# Mutating a nanobody against an ATPase

The target is an ATPase, or possibly one domain of it: MKIINTLFILSIITGSYSLQAQVVEDTLLVKGVCKMCKERIETAAYIKGVKFASWNNETDELSIAYREDKTSREEIQESLLKAGHNVGDTKPTDEAYNSLPGCCRYDEVDKH

The starting nanobody, numbered sequentially rather than by an antibody scheme: QVQLQQSGGGLVQAGGSLRLSCAASGRTSGTYAMGWFRQAPGKEREFVGGINGISGYTTYADSVRGRFTISRDDAKATVYLQMNSLKPEDTAVYYCATAKPIPTDEDDKLYAIWGQGTQVTVSS

Folding the sequences together gives this model.
């Protein structure tokens, strides 16, 4: 309340908000099968501006953190779709899906 | 180890086109993310564009967006930079670089393996 206004008005007012608001955390549902898909999905998610990407094999949840001034959820999703992985309700092209290694073809192979 | 061999480049008139090549050799060459950088005399090295090693998703600096295109030939383990509508301010030494295992980034400190550099000179 008043503690902030005496000493740090100069630093709090000037720009700290912009820097702290730059990173967004989000979760995407990304279809995959195995541990090899985890590496594939995470690498595809790491485009310019992405700081963290971790895919859970059991839940299909991809946790991401990214710089909102450098990229967006939509760009990250586009990279994942180009890699052949379904994202939420959005399907990759048949060409992208057919580019998946056999062990990653989630329409044809059960999870393990 | 991955090694990067660059080719292409040279002298071209403004409005012209060049294609630079960056051929990777070594056991992990086919899946690496590749970045293109350039350095003009007296200036700091700057990011030009990059390609994601898995998805092929491409990213470009604003100064070249729409004029430059990155592509990849996995059979040859080669990444290309097609430069169209060249301007005198594009004159620089161009470098390709890779960072194992990840990502396309503007920060050149994240790239560990660099090509030898290729001069591009665009005359008025």
């Amino acid at each position: 309340m008043k503690i902030i206004n005496t000493l740090f008005i100069l630093s709090i007012i000037t720009g700290s908000y912009s820097l702290q608001a730059q990173v967004v955390e989000d979760t995407l549902l990304v279809k995959g099968v195995c541990k090899m898909c985890k590496e594939r999905i995470e690498t595809a998610a790491y485009i310019k501006g992405v700081k963290f990407a971790s895919w859970n094999n059991e839940t299909d949840e991809l946790s991401i953190a990214y710089r909102e001034d450098k990229t967006s959820r939509e760009e990250i999703q586009e990279s994942l779709l180009k890699a052949g992985h379904n994202v939420g309700d959005t399907k990759p092209t048949d060409e992208a899906y057919n580019s998946l290694p056999g062990c990653c073809r989630y329409d044809e192979v059960d999870k393990h | 180890q991955v090694q990067l061999q660059q080719s292409g480049g040279g002298l071209v008139q403004a409005g012209g086109s060049l294609r630079l090549s960056c051929a990777a050799s070594g056991r992990t060459s086919g899946t690496y993310a590749m970045g293109w950088f350039r350095q003009a005399p007296g200036k700091e090295r700057e990011f030009v564009g990059g390609i994601n090693g898995i998805s092929g998703y491409t990213t470009y600096a604003d100064s070249v967006r729409g004029r430059f295109t990155i592509s990849r030939d996995d059979a040859k383990a080669t990444v290309y930079l097609q430069m169209n509508s060249l301007k005198p301010e594009d004159t620089a030494v161009y470098y390709c670089a890779t960072a194992k295992p990840i990502p396309t980034d503007e920060d050149d400190k994240l790239y560990a393996i660099w090509g030898q550099g290729t001069q591009v000179t665009v005359s008025s």

All structures and changes in binding described here come from computation, not experiment.

## Step 1

With Tyr32→Lys/Ile54→Val/Lys109→Met, the nanobody ranks higher and becomes the parent sequence for further mutations. In CDR1, Tyr32 has no stable contact, whereas Lys32 forms a salt bridge with target Glu39 and rests against Thr43. In CDR2, the smaller Val54 keeps isoleucine's contacts with target Arg40, Thr43 and Ala44. In CDR3, Met109 gives a previously idle position a contact with target Tyr46.

The binder also shifts: its Phe47 meets target Lys48, its Arg65 moves away from that like charge, and its Tyr57 and Glu106 lose target Lys82 and Lys70, respectively. Better charge pairing may explain the gain, but no mutation can be credited alone.

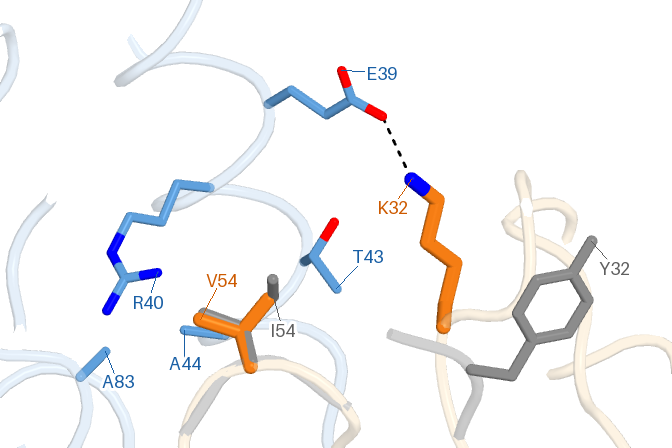
Ile54→Val and Tyr32→Lys near target Glu39, Arg40, Thr43 and Ala44, with old side chains gray, new ones orange and target residues blue. Only one of the repeated predictions is pictured each time, with dashes for its possible hydrogen bonds; some don't hold up in repeat predictions, and the text doesn't count them.

## Step 2

Thr59→Lys/Thr104→Val/Asp108→Thr is predicted to weaken binding, so the parent sequence stays. In CDR2, Lys59 keeps threonine's contact with target Lys48, adding a salt bridge to Glu75 and hydrogen bonds to the backbone of Lys48 and Lys70. However, binder Tyr57 loses its hydrogen bond to that same glutamate. In CDR3, Thr108 gives up aspartate's hydrogen bond to the target's Gly49 backbone, while residue 104 only grazes target Lys51 either way. The losses may outweigh the new bonds.

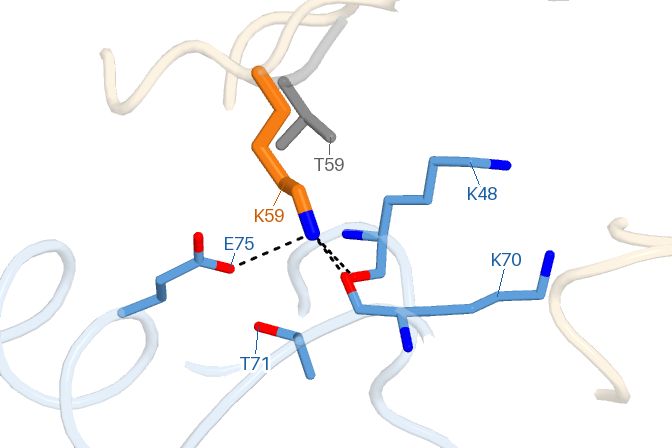
Thr59→Lys beside target Lys48, Lys70 and Glu75.

## Step 3

Gly56→Pro/Pro103→Met/Asp108→Val ranks far lower. In the parent sequence, Gly56 brushes target Lys82, Pro103 lies against target Tyr46, and Asp108 bonds to the target's Gly49 backbone. The variant cannot be placed reliably, so its contacts are unknown. Adding a proline to CDR2 while removing one from CDR3 could reshape both loops.

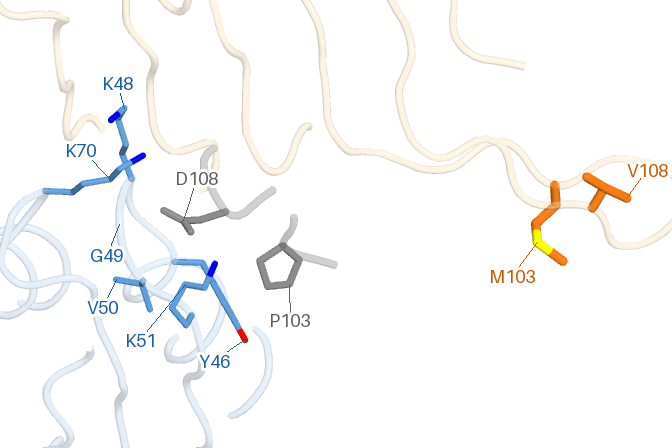
Asp108→Val and Pro103→Met laid onto the parent's pose, near target Tyr46, Lys48 and Gly49.

## Step 4

For Tyr57→Trp/Asp108→Ser, predicted affinity is lower. Like tyrosine, Trp57 in CDR2 covers target Ile47, Glu75, Glu78 and Ser79, but it misses the hydrogen bond to Glu75. The shorter Ser108 lets go of target Gly49. Either lost polar contact could be responsible.

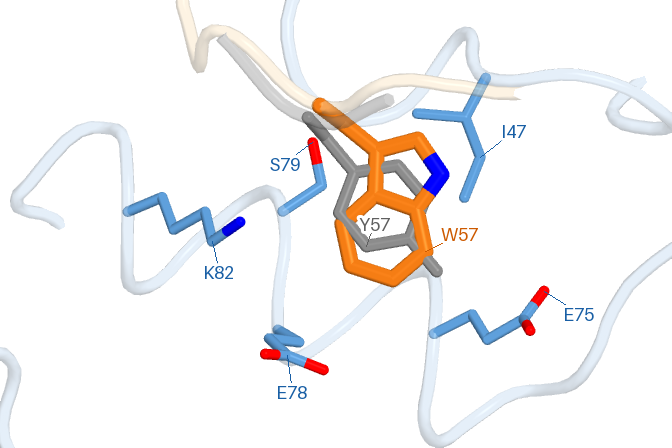
Tyr57→Trp against target Ile47, Glu75, Glu78 and Ser79.

## Step 5

Pro101→Gly/Asp105→Tyr is predicted to strengthen binding, and both CDR3 mutations join the parent sequence. Where Asp105 only skims target Lys51, Tyr105 lies against Ile47 and Lys48 and hydrogen-bonds to the backbone of Tyr46. Binder Ile102 also gains contact with target Tyr46, and binder Glu106 regains its salt bridge to target Lys70.

Tyrosine seems to suit this target loop, pairing a broad ring with the ability to hydrogen-bond. Residue 101 makes no lasting contact in either form, though glycine's flexibility may help CDR3 settle.

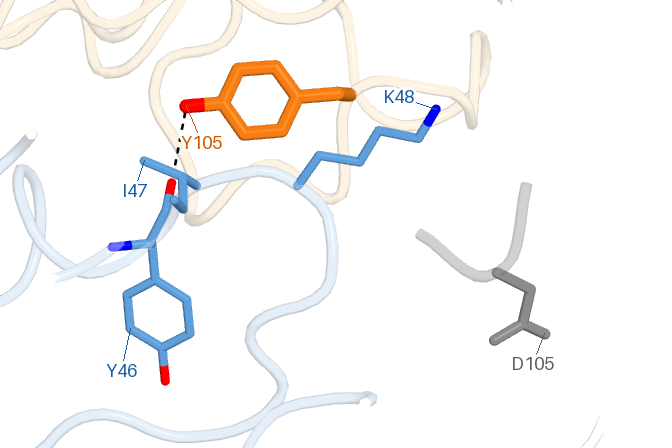
Asp105→Tyr by target Tyr46, Ile47 and Lys48, with the old binder laid onto the new pose.

## Step 6

Val54→Thr/Tyr57→Gln is far inferior by the score, and no dependable pose emerges. Threonine resembles valine in shape but brings a hydroxyl to the spot that touches target Arg40, Thr43 and Ala44. Glutamine removes the ring that spans target Ile47 and the helix carrying Glu75. Both mutations plausibly sacrifice nonpolar packing in CDR2.

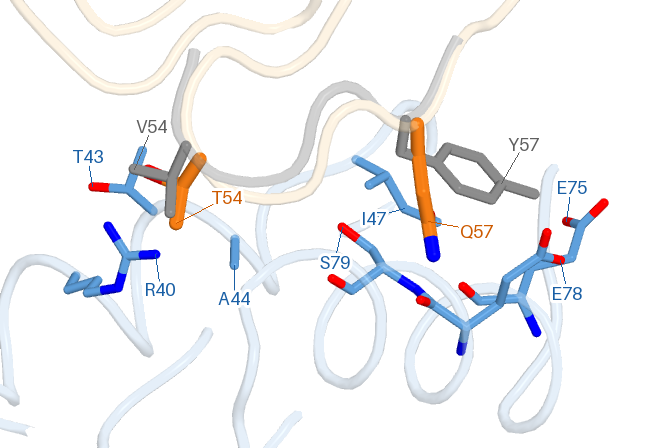
Tyr57→Gln and Val54→Thr overlaid on the parent's pose, near target Thr43, Ala44, Ile47 and Glu75.

## Step 7

Leu110→Lys ranks higher and is carried into the parent sequence. Neither side chain at this CDR3 position makes a steady contact with the target, so the contacts do not explain the gain.

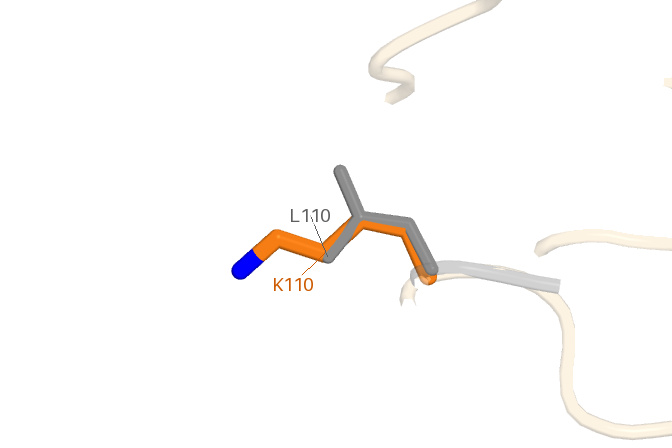
Leu110→Lys, with no target residue close enough to draw.

## Step 8

After Tyr57→Gly/Thr59→Pro, predicted affinity is far lower, and the binder's placement is uncertain. Glycine has no side chain to replace tyrosine's packing on target Ile47, Glu78 and Ser79 or its hydrogen bond to Glu75. Proline may also distort the backbone where binder Thr59 meets target Lys48.

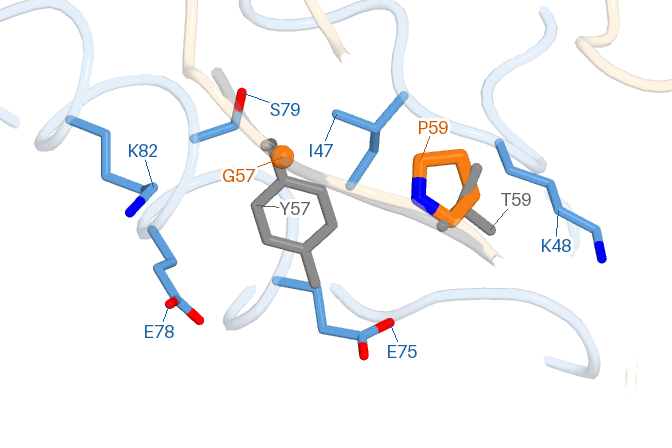
Tyr57→Gly and Thr59→Pro set on the parent's pose, beside target Ile47, Lys48 and Glu75.

## Step 9

Lys100→Arg/Tyr105→Asp/Glu106→Asp ranks much lower. Asp105 forms a salt bridge with target Lys70 but gives up tyrosine's hold on the loop from Tyr46 to Lys48. Asp106, a carbon shorter than glutamate, loses the packing and salt bridge with target Lys48. Residue 100 makes no stable contact before or after.

Binder Pro103 also leaves target Tyr46, while binder Phe47 and Tyr57 gain packing on target Lys48 and Glu75, respectively. The gains apparently cannot make up for CDR3's looser fit.

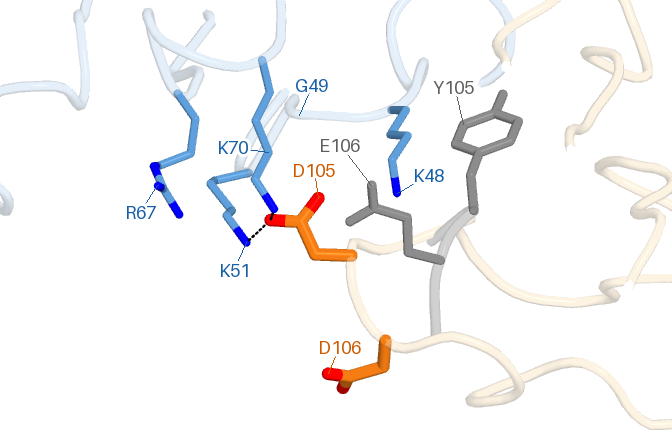
Tyr105→Asp and Glu106→Asp near target Lys48 and Lys70, with the old binder laid onto the new pose.

## Step 10

Tyr57→Asn/Ile102→Phe/Tyr105→Leu is predicted to weaken binding sharply. In the parent sequence, both tyrosines touch target Ile47 and make hydrogen bonds, and Ile102 leans on target Tyr46. The variant has no trustworthy pose, but losing the tyrosine rings could be costly, as could extra bulk at 102.

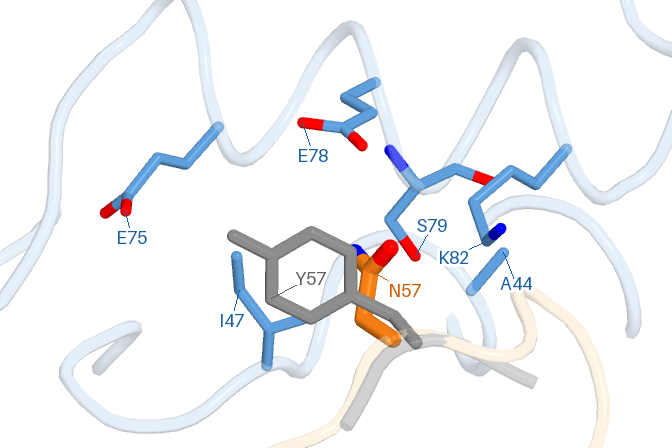
Tyr57→Asn superimposed on the parent's pose, near target Ile47, Glu75 and Ser79.

## Step 11

By the score, Val54→Leu/Tyr105→Asn is far inferior. Leu54 touches target Arg40, Thr43 and Ala44 just as valine does, but Asn105 trades tyrosine's contacts along target Tyr46 to Lys48 for packing on Lys51. The binder shifts, bringing its Phe47 against target Lys48 and its Tyr57 against target Glu75. The clearest loss is at 105, although leucine's size may contribute.

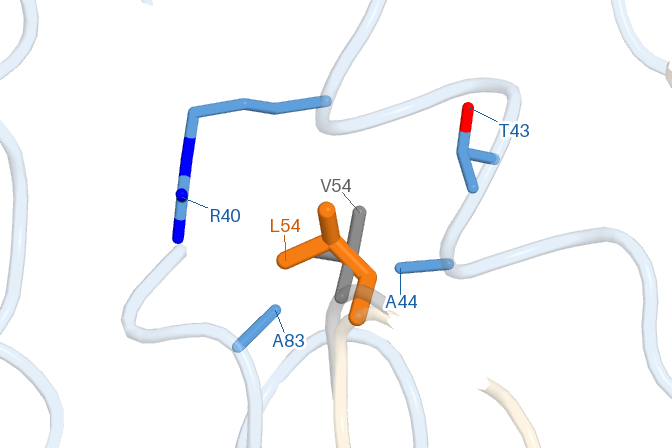
Val54→Leu beside target Arg40, Thr43 and Ala44.

## Step 12

Asn52→Lys/Tyr57→Phe ranks far below the parent sequence and cannot be positioned with confidence. In CDR2, Asn52 hydrogen-bonds to the backbone of target Thr43 and Tyr46, an arrangement that a long, charged lysine is unlikely to reproduce. Phe57 keeps the ring but lacks a hydroxyl to offer target Glu75.

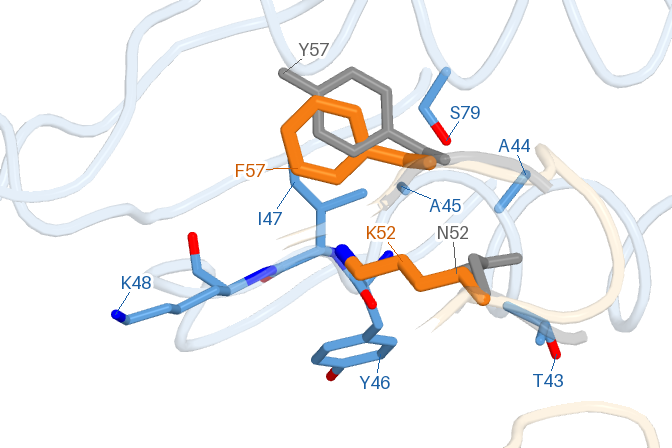
Tyr57→Phe and Asn52→Lys laid onto the parent's pose, near target Thr43, Tyr46, Ile47 and Ser79.

## Step 13

With Asn52→Leu, predicted affinity is far lower, again without a reliable pose. Leucine is about the size of asparagine, but its side chain cannot hydrogen-bond to the backbone of target Thr43 and Tyr46. This mutation isolates position 52 and suggests that the polar amide is what matters there.

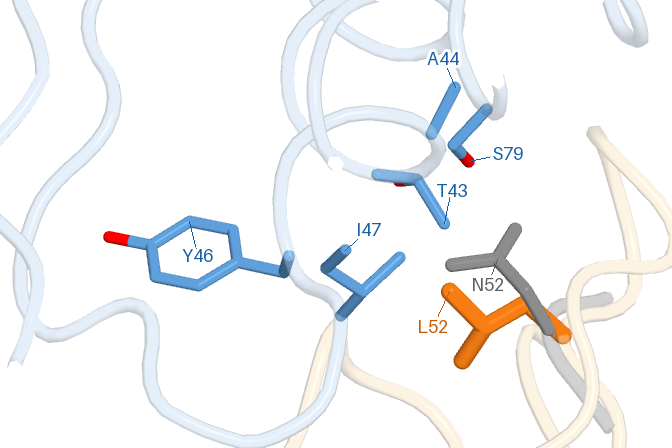
Asn52→Leu overlaid on the parent's pose, beside target Thr43, Ala44 and Tyr46.

## Step 14

Lys32→Ala/Ser55→Leu/Ile102→Leu is predicted to weaken binding greatly and leaves the pose unresolved. Ala32 cannot form lysine's salt bridge with target Glu39. In CDR2, the small Ser55 hydrogen-bonds to target Ser79 and nestles against Lys82 and Ala83, so leucine may crowd that helix. Leu102 changes the branching of a side chain that touches target Tyr46. These effects cannot be separated.

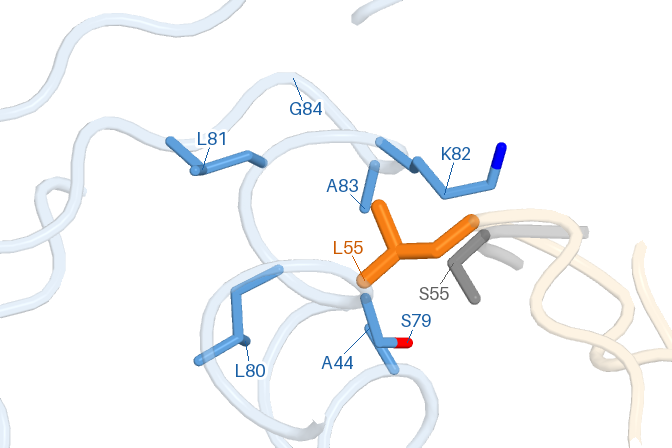
Ser55→Leu placed on the parent's pose, near target Ser79, Lys82 and Ala83.

## Step 15

The combination Val54→Phe/Tyr105→Asp/Glu106→Asp ranks far lower, with no convincing pose. It repeats the two aspartates of step 9, replacing residues that hold the target loop around Lys48. Phenylalanine may also be too large for valine's place against target Arg40, Thr43 and Ala44.

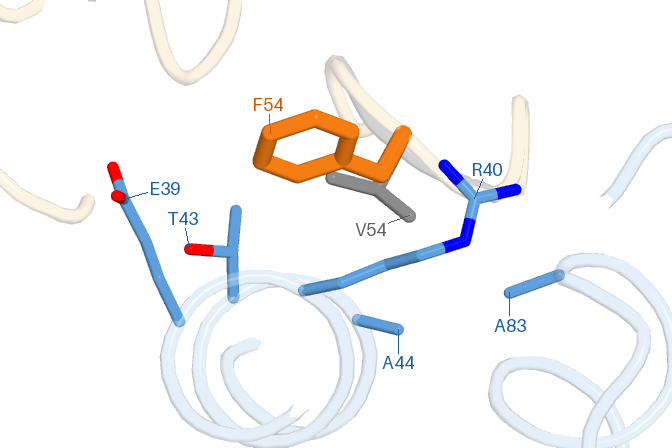
Val54→Phe near target Arg40, Thr43, Ala44 and Ala83.

## Step 16

For Val54→Ala/Tyr105→Leu, predicted affinity is much lower. Ala54 still touches target Thr43 and Ala44 but no longer reaches Arg40. Leu105 retains target Ile47 while losing Lys48 and the hydrogen bond to Tyr46, and binder Pro103 slips off that tyrosine too. The smaller side chains seem to cover too little of the site.

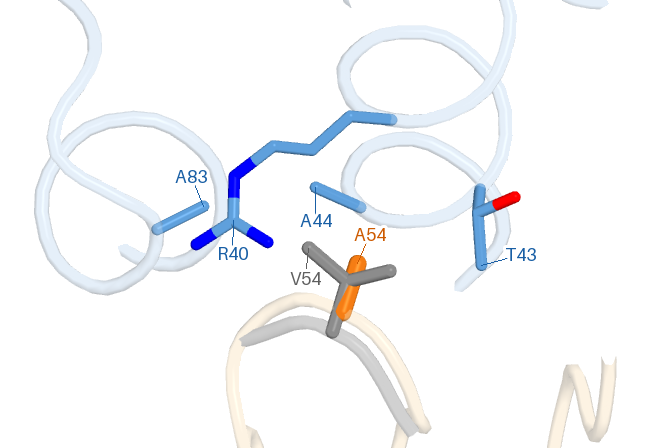
Val54→Ala beside target Arg40, Thr43 and Ala44.

## Step 17

Tyr105→Trp is far inferior by the score. Like tyrosine, Trp105 hydrogen-bonds to the backbone of target Tyr46 and lies against Ile47 and Lys48, so the contacts do not account for the drop. The larger ring may fit less comfortably.

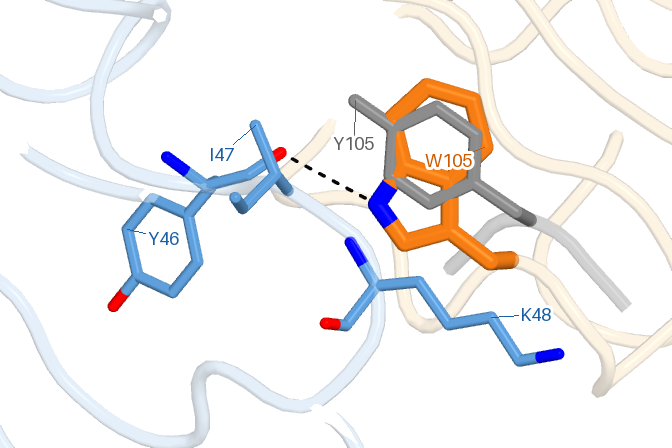
Tyr105→Trp against target Tyr46, Ile47 and Lys48.

## What the target wants from a binder

The best design is the parent sequence from step 7, carrying Tyr32→Lys/Ile54→Val/Pro101→Gly/Asp105→Tyr/Lys109→Met/Leu110→Lys. It ranks far higher than the start, and its interface is predicted with confidence.

Its sequence: QVQLQQSGGGLVQAGGSLRLSCAASGRTSGTKAMGWFRQAPGKEREFVGGINGVSGYTTYADSVRGRFTISRDDAKATVYLQMNSLKPEDTAVYYCATAKGIPTYEDDMKYAIWGQGTQVTVSS

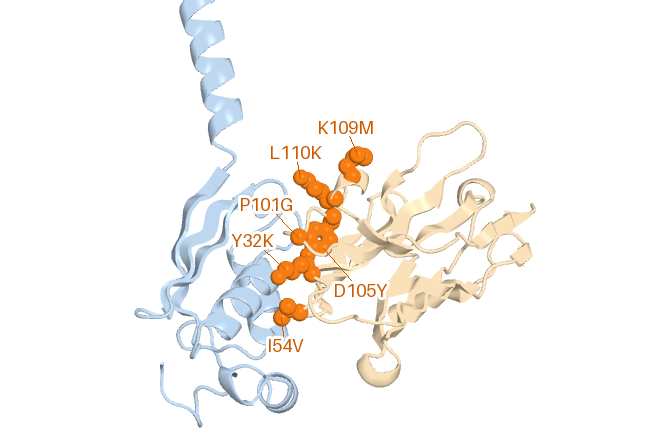
The whole final complex, with the target pale blue, the binder pale orange and side chains that differ from the start as orange spheres.

The predictions favor a binder that holds the target's loop from Tyr46 to Lys48 along with the neighboring helices. On the binder, the firmest preferences are a small amide, Asn52, and a phenol ring, Tyr105. Both hydrogen-bond to the target backbone, and a lone substitution at either ranks far lower. Around them, nonpolar Ile102 and Pro103 meet target Tyr46, while Thr59 and the long, acidic Glu106 meet target Lys48.

Along the helices, the evidence comes from combined mutations and is less certain. It favors a positive Lys32 facing target Glu39, a compact Val54 against target Thr43 and Ala44, a small polar Ser55 beside target Ser79, and Tyr57 linking target Ile47 to Glu75. Gly101, Met109 and Lys110 are retained despite making no steady contact in the final complex.

The predictions argue against replacing Asn52, Tyr57 or Tyr105, even with residues of similar shape. More tentatively, they disfavor bulk at 54 or 55, shortening Glu106, replacing Asp108 and adding proline to CDR2. They also suggest avoiding new salt bridges that come at the cost of established hydrogen bonds to the target loop or to its Glu75, as at binder positions 59 and 105.